# Fitting a nanobody to an acidic helical surface

A glutamate flanked by two aspartates marks the site studied here, a helical patch on a bacterial four helix bundle protein. The binder is a nanobody (VHH). All structures and binding outcomes below come from computational prediction, and none has been measured.

Target sequence: MISDLRKRGDKMNQSDLKDRTKSFALRIIRLSAALPKSREADILGRQLLRSGTSIGANYREALRASSKRHFISTLEICLREGDETIYWLELLADSEIFTQKKLSNLIDECNQLVAILTATVKSAKSNNTKSPANRQTKS

Starting nanobody: QLQLVESGGGLVQAGGSLRLSCTASGSTYPMGWFRQGPGKEREFVASISAKGGITYYVDSVKGRFTISRDNAKNTLYLQMNSLKSEDTAVYYCAAGSLTLMRRVEHWGKGTRVTVSS

Co-folded model of the target and the binder:
């Protein structure tokens, strides 16, 4: 099952996405370490660190899923963690703890990761939601 | 309970300009504009954070459209310049928890923009 999803043509390969989500997590760790000392920065930083590192962790768990349904549900967790991470980054910019300029590349990368994962989920769901006749003839 | 009311749509010649407005009953949400052209799916156009410090644009409108807000008036704006026939659509005001508008929680009724050649 997982190998079939890896054979989808022209999509971002799974090894590349493992590396990108890890690199993103490391950038989140570095950003969190650069936060000023304040109550709001401490609270936002903890939330950002958890959600930002969880994208890659859940992606690696999705690659080990025992069924297509499990694969899809675990990828959906990645999407929720990605949206949450964007929210914390936006709050850091809107609260003026960091500038939007400082955060823009990181927000853009998170958005790209979410977009890739969204497309992967849509593809996987398309194969699952075919009509009963199509499901019966699926190879 | 958040209510969004658009205005400012109309007929405009290609190359022209139009400014859309959206009045909100509250103003603490990130907001944006979506559009739906004839026979097409609704698509993202632009968004702005609650304080106005973050903006996003779809590539096809970058450099031509400017999103802004006046929180004292609870009003969102979309300045549309260098309009093209492909910009013809019903434009919807939207609000959601993320400035990227991946999940829209509130929609306006829309205002029609027609760009003639």
């Amino acid at each position: 099952m997982i190998s079939d999803l890896r054979k989808r043509g022209d999509k971002m390969n799974q090894s590349d996405l493992k590396d990108r989500t890890k690199s993103f997590a490391l950038r989140i760790i570095r950003l969190s370490a650069a936060l000023p000392k304040s109550r709001e920065a401490d609270i936002l930083g903890r939330q950002l660190l958890r959600s930002g590192t969880s994208i890659g962790a859940n992606y690696r768990e999705a690659l080990r899923a025992s069924s297509k349904r499990h694969f899809i549900s675990t990828l959906e967790i990645c999407l929720r963690e990605g949206d949450e991470t964007i929210y914390w980054l936006e709050l850091l910019a809107d609260s003026e703890i960091f500038t939007q300029k400082k955060l823009s590349n990181l927000i853009d990368e998170c958005n790209q990761l979410v977009a890739i994962l969204t497309a992967t989920v849509k593809s996987a769901k398309s194969n699952n939601t075919k009509s009963p006749a199509n499901r019966q003839t699926k190879s | 309970q958040l209510q969004l009311v658009e205005s400012g749509g109309g007929l405009v010649q290609a190359g022209g300009s139009l400014r859309l407005s959206c009045t909100a009953s509250g103003s603490t949400y990130p907001m944006g504009w979506f559009r739906q052209g004839p026979g097409k799916e609704r698509e993202f156009v632009a968004s702005i954070s609650a304080k106005g410090g973050i903006t996003y644009y779809v590539d096809s409108v970058k450099g031509r459209f400017t999103i802004s807000r006046d929180n004292a008036k609870n009003t969102l704006y979309l300045q549309m310049n260098s309009l093209k026939s492909e910009d013809t659509a019903v434009y919807y005001c939207a609000a959601g928890s993320l400035t990227l508008m991946r999940r829209v929680e509130h929609w306006g009724k829309g205002t029609r923009v027609t760009v003639s050649s």

Numbering runs sequentially along each chain and follows no antibody scheme. The target's central glutamate is Glu90, and its flanking aspartates are Asp83 and Asp94. Every mutation is in the nanobody. Each mutant is made from the template, meaning the best design so far, and is compared with it.

## 1. Thr99Arg

Binder Thr99 hydrogen-bonds to target Glu90 through both backbone and side chain. What happens when arginine takes its place?

The mutant is predicted to bind more weakly, and the template stays as it is. No reliable binding arrangement emerges. Although arginine complements the charge of glutamate, it is probably too long to reproduce threonine's close hydrogen bonding.

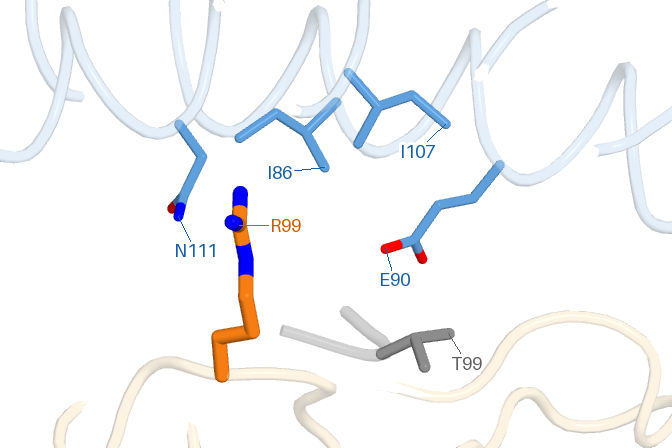
Thr99Arg overlaid on the template's pose, with the old side chain gray, the new one orange, and target Ile86, Glu90, Ile107 and Asn111 blue. These views use one predicted model apiece and draw its polar contacts as dashes; the text follows the consensus of the predictions, so the two can differ.

## 2. Leu100Lys

How does lysine fare in place of binder Leu100, which rests against target Ile86 and Asn111?

Predicted affinity decreases, so leucine stays. The mutant's position on the target is uncertain. A likely reason is that the surface around target Ile86 suits a nonpolar partner, even within an acidic site, and partly burying a charge there is costly.

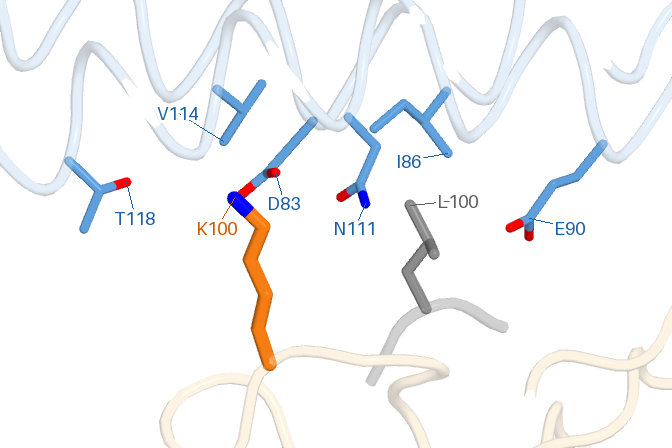
Leu100Lys overlaid on the template's pose, near target Ile86, Asn111 and Val114.

## 3. Arg102Ser

Binder Arg102 forms a salt bridge with target Asp83, hydrogen-bonds to Asn111 and lies against Val114. What follows from shortening it to serine?

This mutant ranks lower and is set aside. Its contacts cannot be assigned with confidence, but a small, neutral serine offers no salt bridge and presumably cannot span the surface that arginine covers.

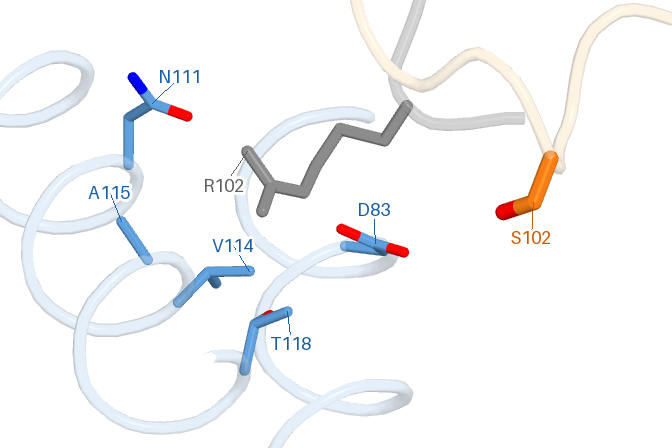
Arg102Ser superimposed on the template, with target Asp83, Asn111 and Val114.

## 4. Ser97Asn

Binder Ser97 only grazes target Tyr87. What does the larger, still polar asparagine do here?

Predicted binding is weaker, and serine is retained. The mutant has no dependable pose, and so faint an original contact explains little. The amide may crowd the binder's own loop.

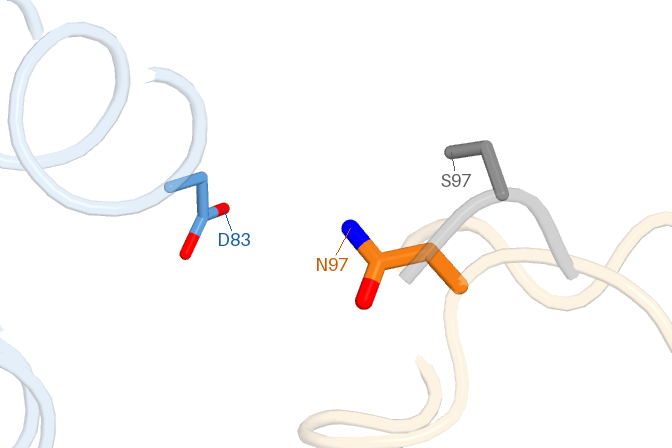
Ser97Asn superimposed on the template, with target Asp83.

## 5. Ile54Tyr

Binder Ile54 nestles against target Glu90, Ala93 and Gln100. How does tyrosine compare?

The mutant is expected to be a weaker binder and is not carried forward. Where it would sit is unclear. A broad, rigid ring may fit this surface less well than an aliphatic side chain does.

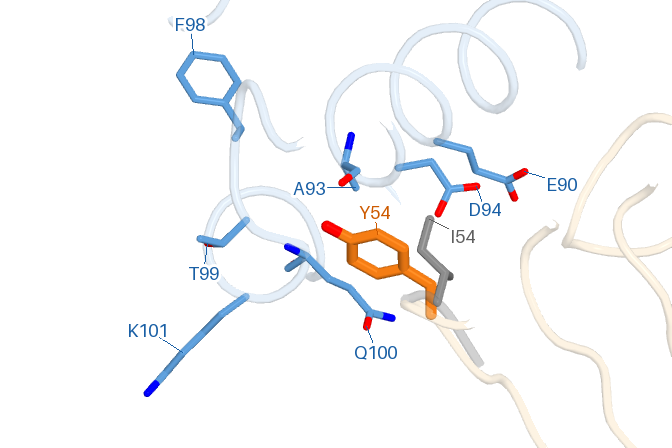
Ile54Tyr laid onto the template's pose, with target residues including Glu90, Ala93, Asp94 and Gln100.

## 6. Gly52Asn

What is the effect of asparagine at binder Gly52, which makes only glancing contact with target Asp94?

Predicted affinity falls, leaving the template unchanged. No well-defined complex results. Glycine takes little room and permits unusual backbone angles, and this loop may depend on either property.

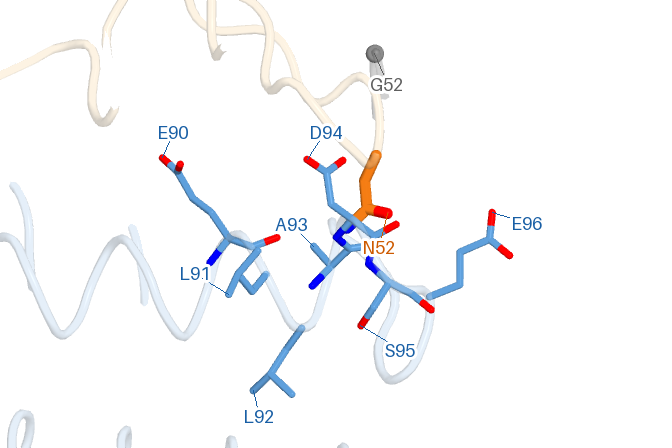
Gly52Asn laid onto the template's pose, beside the target stretch from Glu90 to Glu96.

## 7. Ser49Tyr

Binder Ser49 hydrogen-bonds to target Asp94. Tyrosine also carries a hydroxyl, so how does the exchange turn out?

The tyrosine mutant is predicted to bind more weakly, and Ser49 remains. The new contacts are uncertain. Tyrosine holds its hydroxyl much farther from the backbone, so it probably overshoots the aspartate while adding bulk.

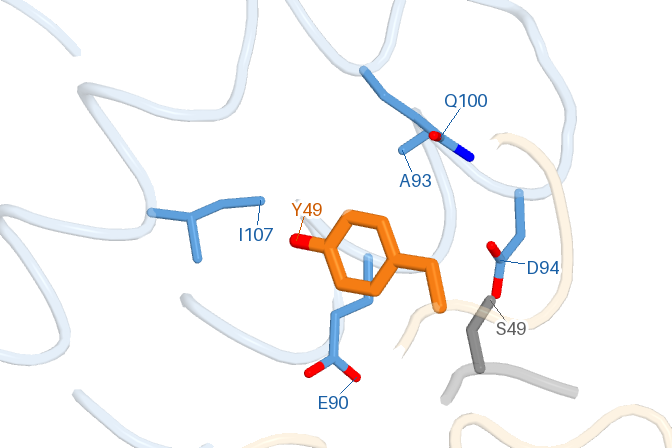
Ser49Tyr with target Glu90, Ala93, Asp94, Gln100 and Ile107.

## 8. Ile54Pro

What if proline replaces binder Ile54 against target Glu90, Ala93 and Gln100?

The design ranks lower and is dropped. It cannot be placed reliably on the target. Proline is nonpolar, but its side chain folds back onto the backbone, which may both shorten its reach and distort the loop.

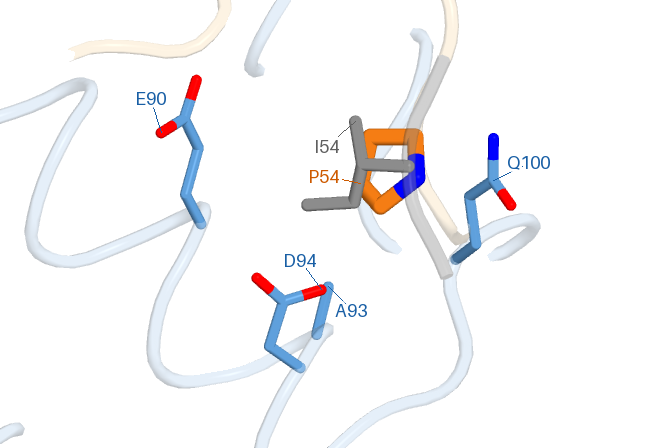
Ile54Pro with target Glu90, Ala93, Asp94 and Gln100.

## 9. Gly53Asn

Binder Gly53 brushes target Asp94 and Gln100. What comes of giving it an asparagine side chain?

A weaker binder is expected, so glycine is kept. The prediction settles on no clear arrangement. The light contacts do not account for the loss, which may instead reflect reduced freedom in the turn.

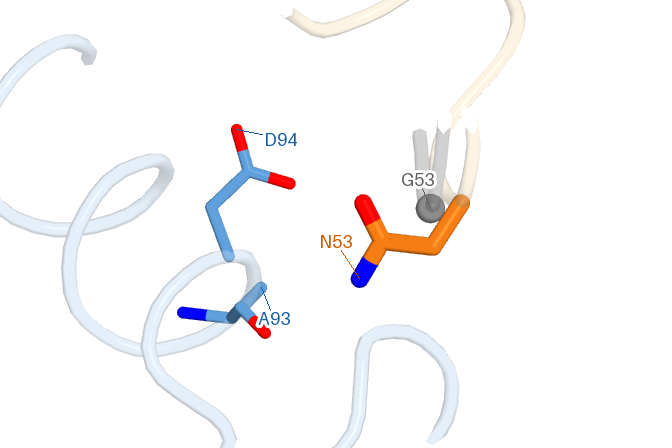
Gly53Asn overlaid on the template's pose, with target Ala93 and Asp94.

## 10. Ala50Thr

Binder Ala50 scarcely reaches target Asp94. How does the design respond to threonine here?

Predicted affinity increases greatly, and Ala50Thr becomes part of the template. Binder Thr50 makes a backbone hydrogen bond to target Asp94, and binder Gly52 gains one too. Because the new bonds involve the backbone, the branched side chain probably acts indirectly, favoring a loop shape that cups the aspartate.

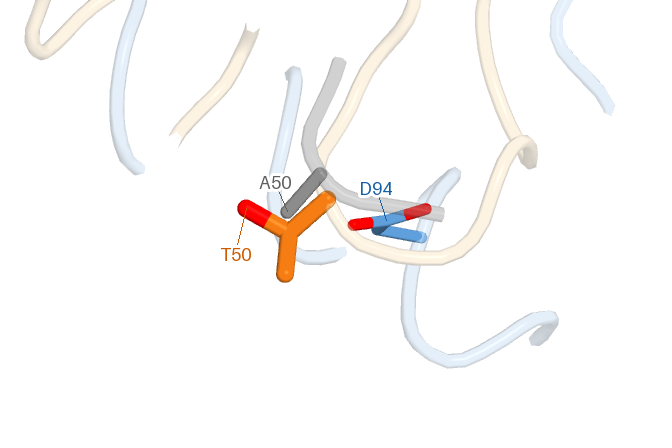
Ala50Thr with target Asp94.

## 11. Gly52Ile

Binder Gly52 now has a backbone hydrogen bond to target Asp94. What does isoleucine do in its place?

Predicted binding is far weaker, and the Ala50Thr template stands. No trustworthy pose is found. As with asparagine, adding a side chain here may crowd the turn or bend it away from the aspartate.

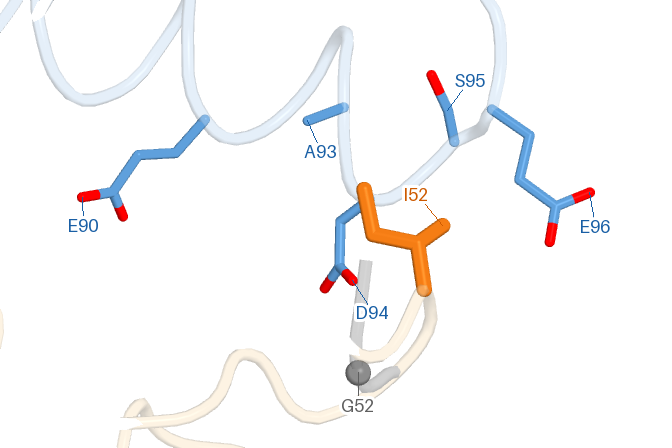
Gly52Ile superimposed on the template, near target Glu90, Ala93 and Asp94.

## 12. Leu98Tyr

Binder Leu98 lies across target Asp83, Ile86 and Tyr87. How does an aromatic side chain fare there?

The mutant ranks far lower, so leucine is retained. Its interface is unresolved. Tyrosine could in principle stack with target Tyr87, but the space seems better matched to leucine's smaller, branched shape.

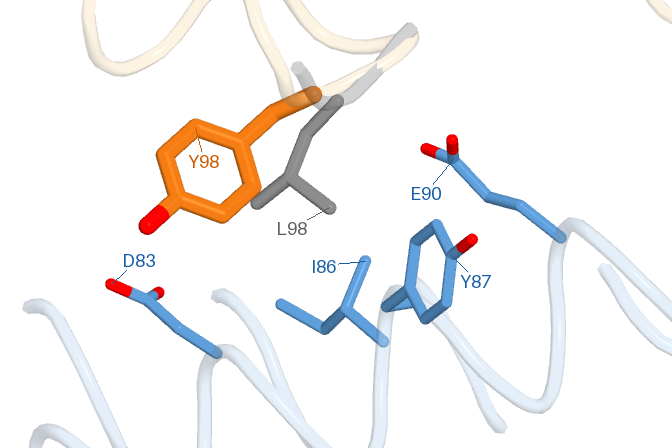
Leu98Tyr superimposed on the template, with target Asp83, Ile86, Tyr87 and Glu90.

## 13. Gly52Pro

Proline, like glycine, is common in turns. What happens when it replaces binder Gly52, whose backbone bonds to target Asp94?

Predicted affinity decreases sharply, and the mutation is discarded. The binding geometry is left uncertain. Proline lacks a backbone NH to donate and restricts backbone angles. With asparagine and isoleucine also ranking lower, the position appears to need glycine's small size or flexibility.

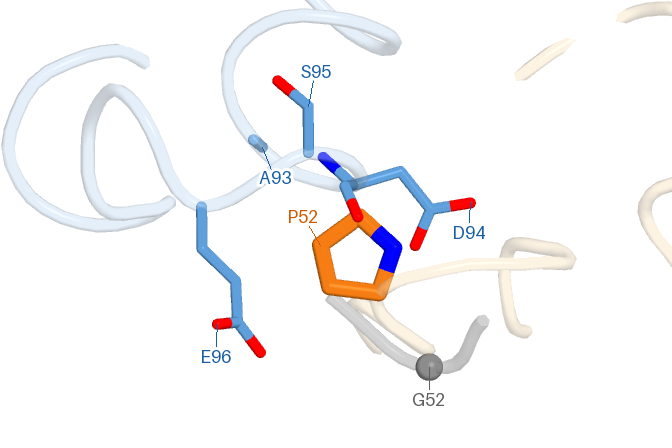
Gly52Pro laid onto the template's pose, with target Ala93, Asp94, Ser95 and Glu96.

## 14. Tyr56Ala

In the current template, binder Tyr56 only skims target Glu90, Gln100 and Ile107. What results from trimming it to alanine?

The mutant is expected to be a much weaker binder, so tyrosine stays. No convincing complex is predicted. The slight contacts do not explain so large a loss, though the ring may support neighboring parts of the nanobody.

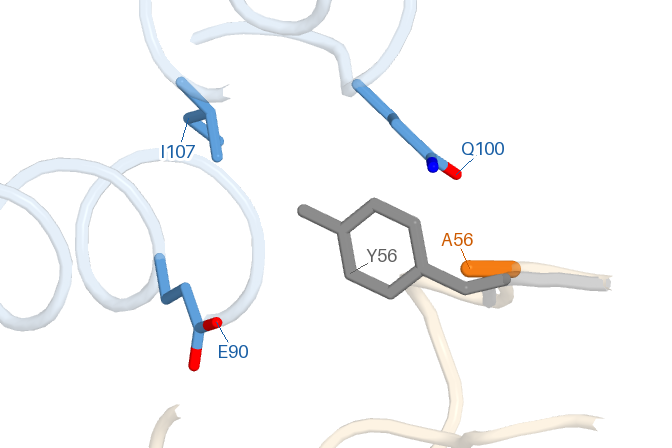
Tyr56Ala laid onto the template's pose, with target Glu90, Gln100 and Ile107.

## 15. Ser97Ala

Binder Ser97 still makes only marginal contact with target Tyr87. What is the effect of removing its hydroxyl?

The alanine mutant is predicted to bind far more weakly and is set aside. Its placement is unreliable, and target contacts again offer no explanation. Since both a larger polar residue and a smaller nonpolar one rank lower, serine's compact hydroxyl may help organize the loop.

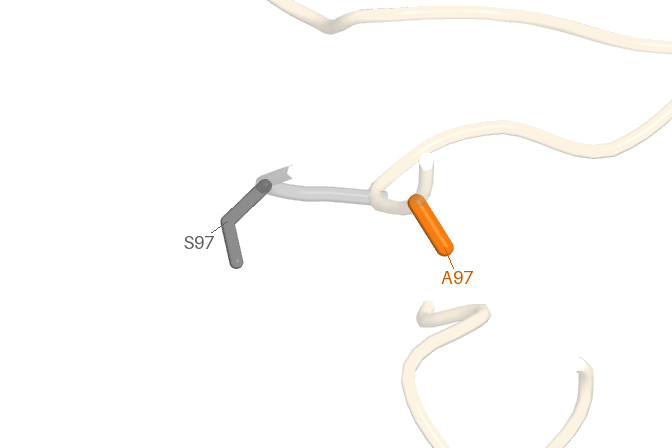
Ser97Ala overlaid on the template's pose, with no target residue close enough to be drawn.

## 16. Leu98Lys

Binder Leu98 touches target Asp83 as well as Ile86 and Tyr87. How does a positively charged lysine compare?

Predicted binding is much weaker, and the template keeps Leu98. The mutant's contacts cannot be established. Taken with the tyrosine result, this suggests that a snug nonpolar fit matters more here than a possible charge pair.

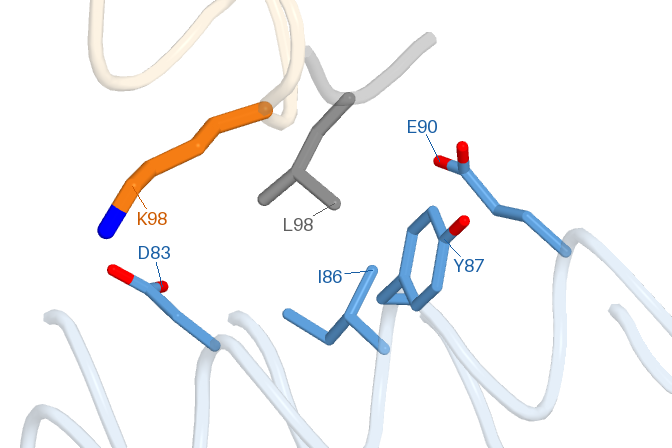
Leu98Lys overlaid on the template's pose, with target Asp83, Ile86, Tyr87 and Glu90.

## 17. Ile54Leu

Binder Ile54 continues to rest on target Glu90, Ala93 and Gln100. What happens with its isomer, leucine?

The mutant is predicted to bind more tightly, making Ala50Thr + Ile54Leu the template. Leu54 keeps those contacts and also reaches target Ile107. Moving the branch one carbon outward probably extends the nonpolar fit without tyrosine's bulk or proline's constraint.

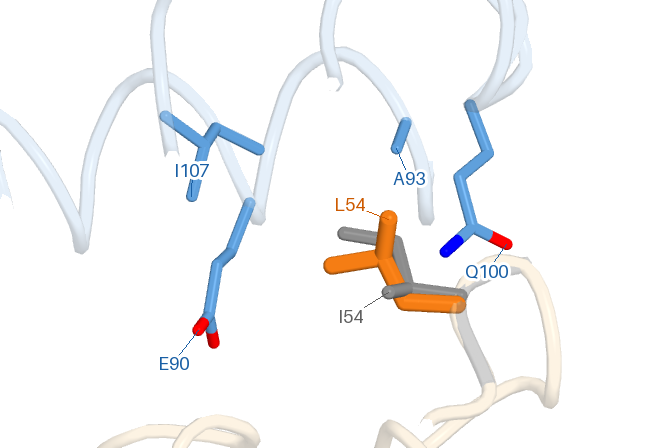
Ile54Leu with target Glu90, Ala93, Gln100 and Ile107.

## 18. Tyr29Arg

Binder Tyr29 has no consistent contact with the target. What does arginine do at this position?

Predicted affinity increases, and the mutation joins the template. Arg29 has no lasting target contact either, so contacts do not explain the gain. Long-range attraction to the acidic site is one possibility, and an effect on the nanobody's own loops is another.

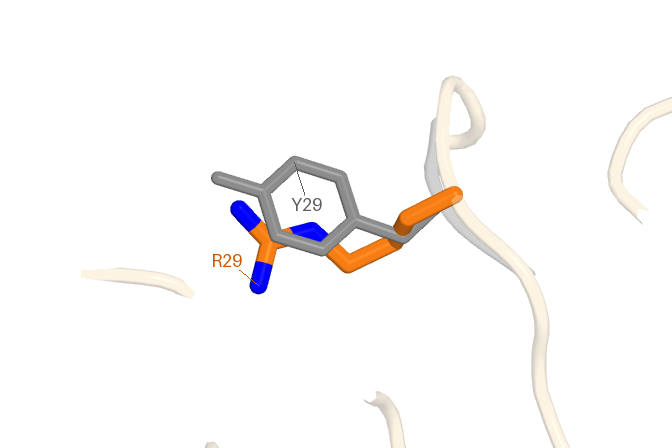
Tyr29Arg, with no target residue near enough to be drawn.

## The resulting design

The best design overall is Tyr29Arg + Ala50Thr + Ile54Leu. It ranks far higher than the starting nanobody, and its interface is predicted with confidence.

Final sequence: QLQLVESGGGLVQAGGSLRLSCTASGSTRPMGWFRQGPGKEREFVASISTKGGLTYYVDSVKGRFTISRDNAKNTLYLQMNSLKSEDTAVYYCAAGSLTLMRRVEHWGKGTRVTVSS

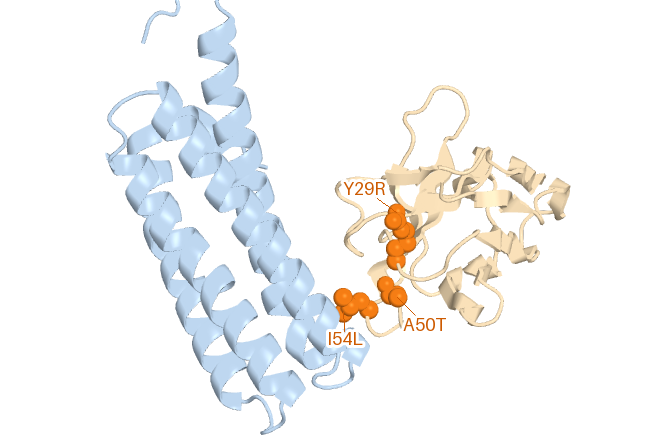
The whole final complex, with the target pale blue, the binder pale orange, and the side chains from Tyr29Arg + Ala50Thr + Ile54Leu as orange spheres.

## What this target wants from a binder

The predictions favor meeting the target's Asp94 and Glu90 with short polar side chains and backbone hydrogen bonds. Target Asp94 is held by binder Ser49 and by backbone bonds along Thr50, Lys51, Gly52 and Gly53. That loop does best with threonine at 50 and both glycines intact. Target Glu90 pairs with binder Thr99.

Leucine is favored for the packing around these bonds. Binder Leu54 covers target Ala93, Gln100 and Ile107, binder Leu98 lies on target Ile86 and Tyr87, and binder Leu100 meets target Ile86 and Asn111. The long binder Arg102 reaches target Asn111 and Val114, although its initial salt bridge to Asp83 is not among the final contacts. Binder Tyr56, Ser97 and Arg29 are also favored despite little or no direct contact.

The changes to avoid, on these predictions, are tyrosine at binder positions 49, 54 or 98, proline at 52 or 54, and trimming the side chains at 56, 97 or 102. New positive charges at 98, 99 and 100 also rank lower, which suggests that even on this acidic surface, local shape and hydrogen-bond geometry count for more than opposite charge alone.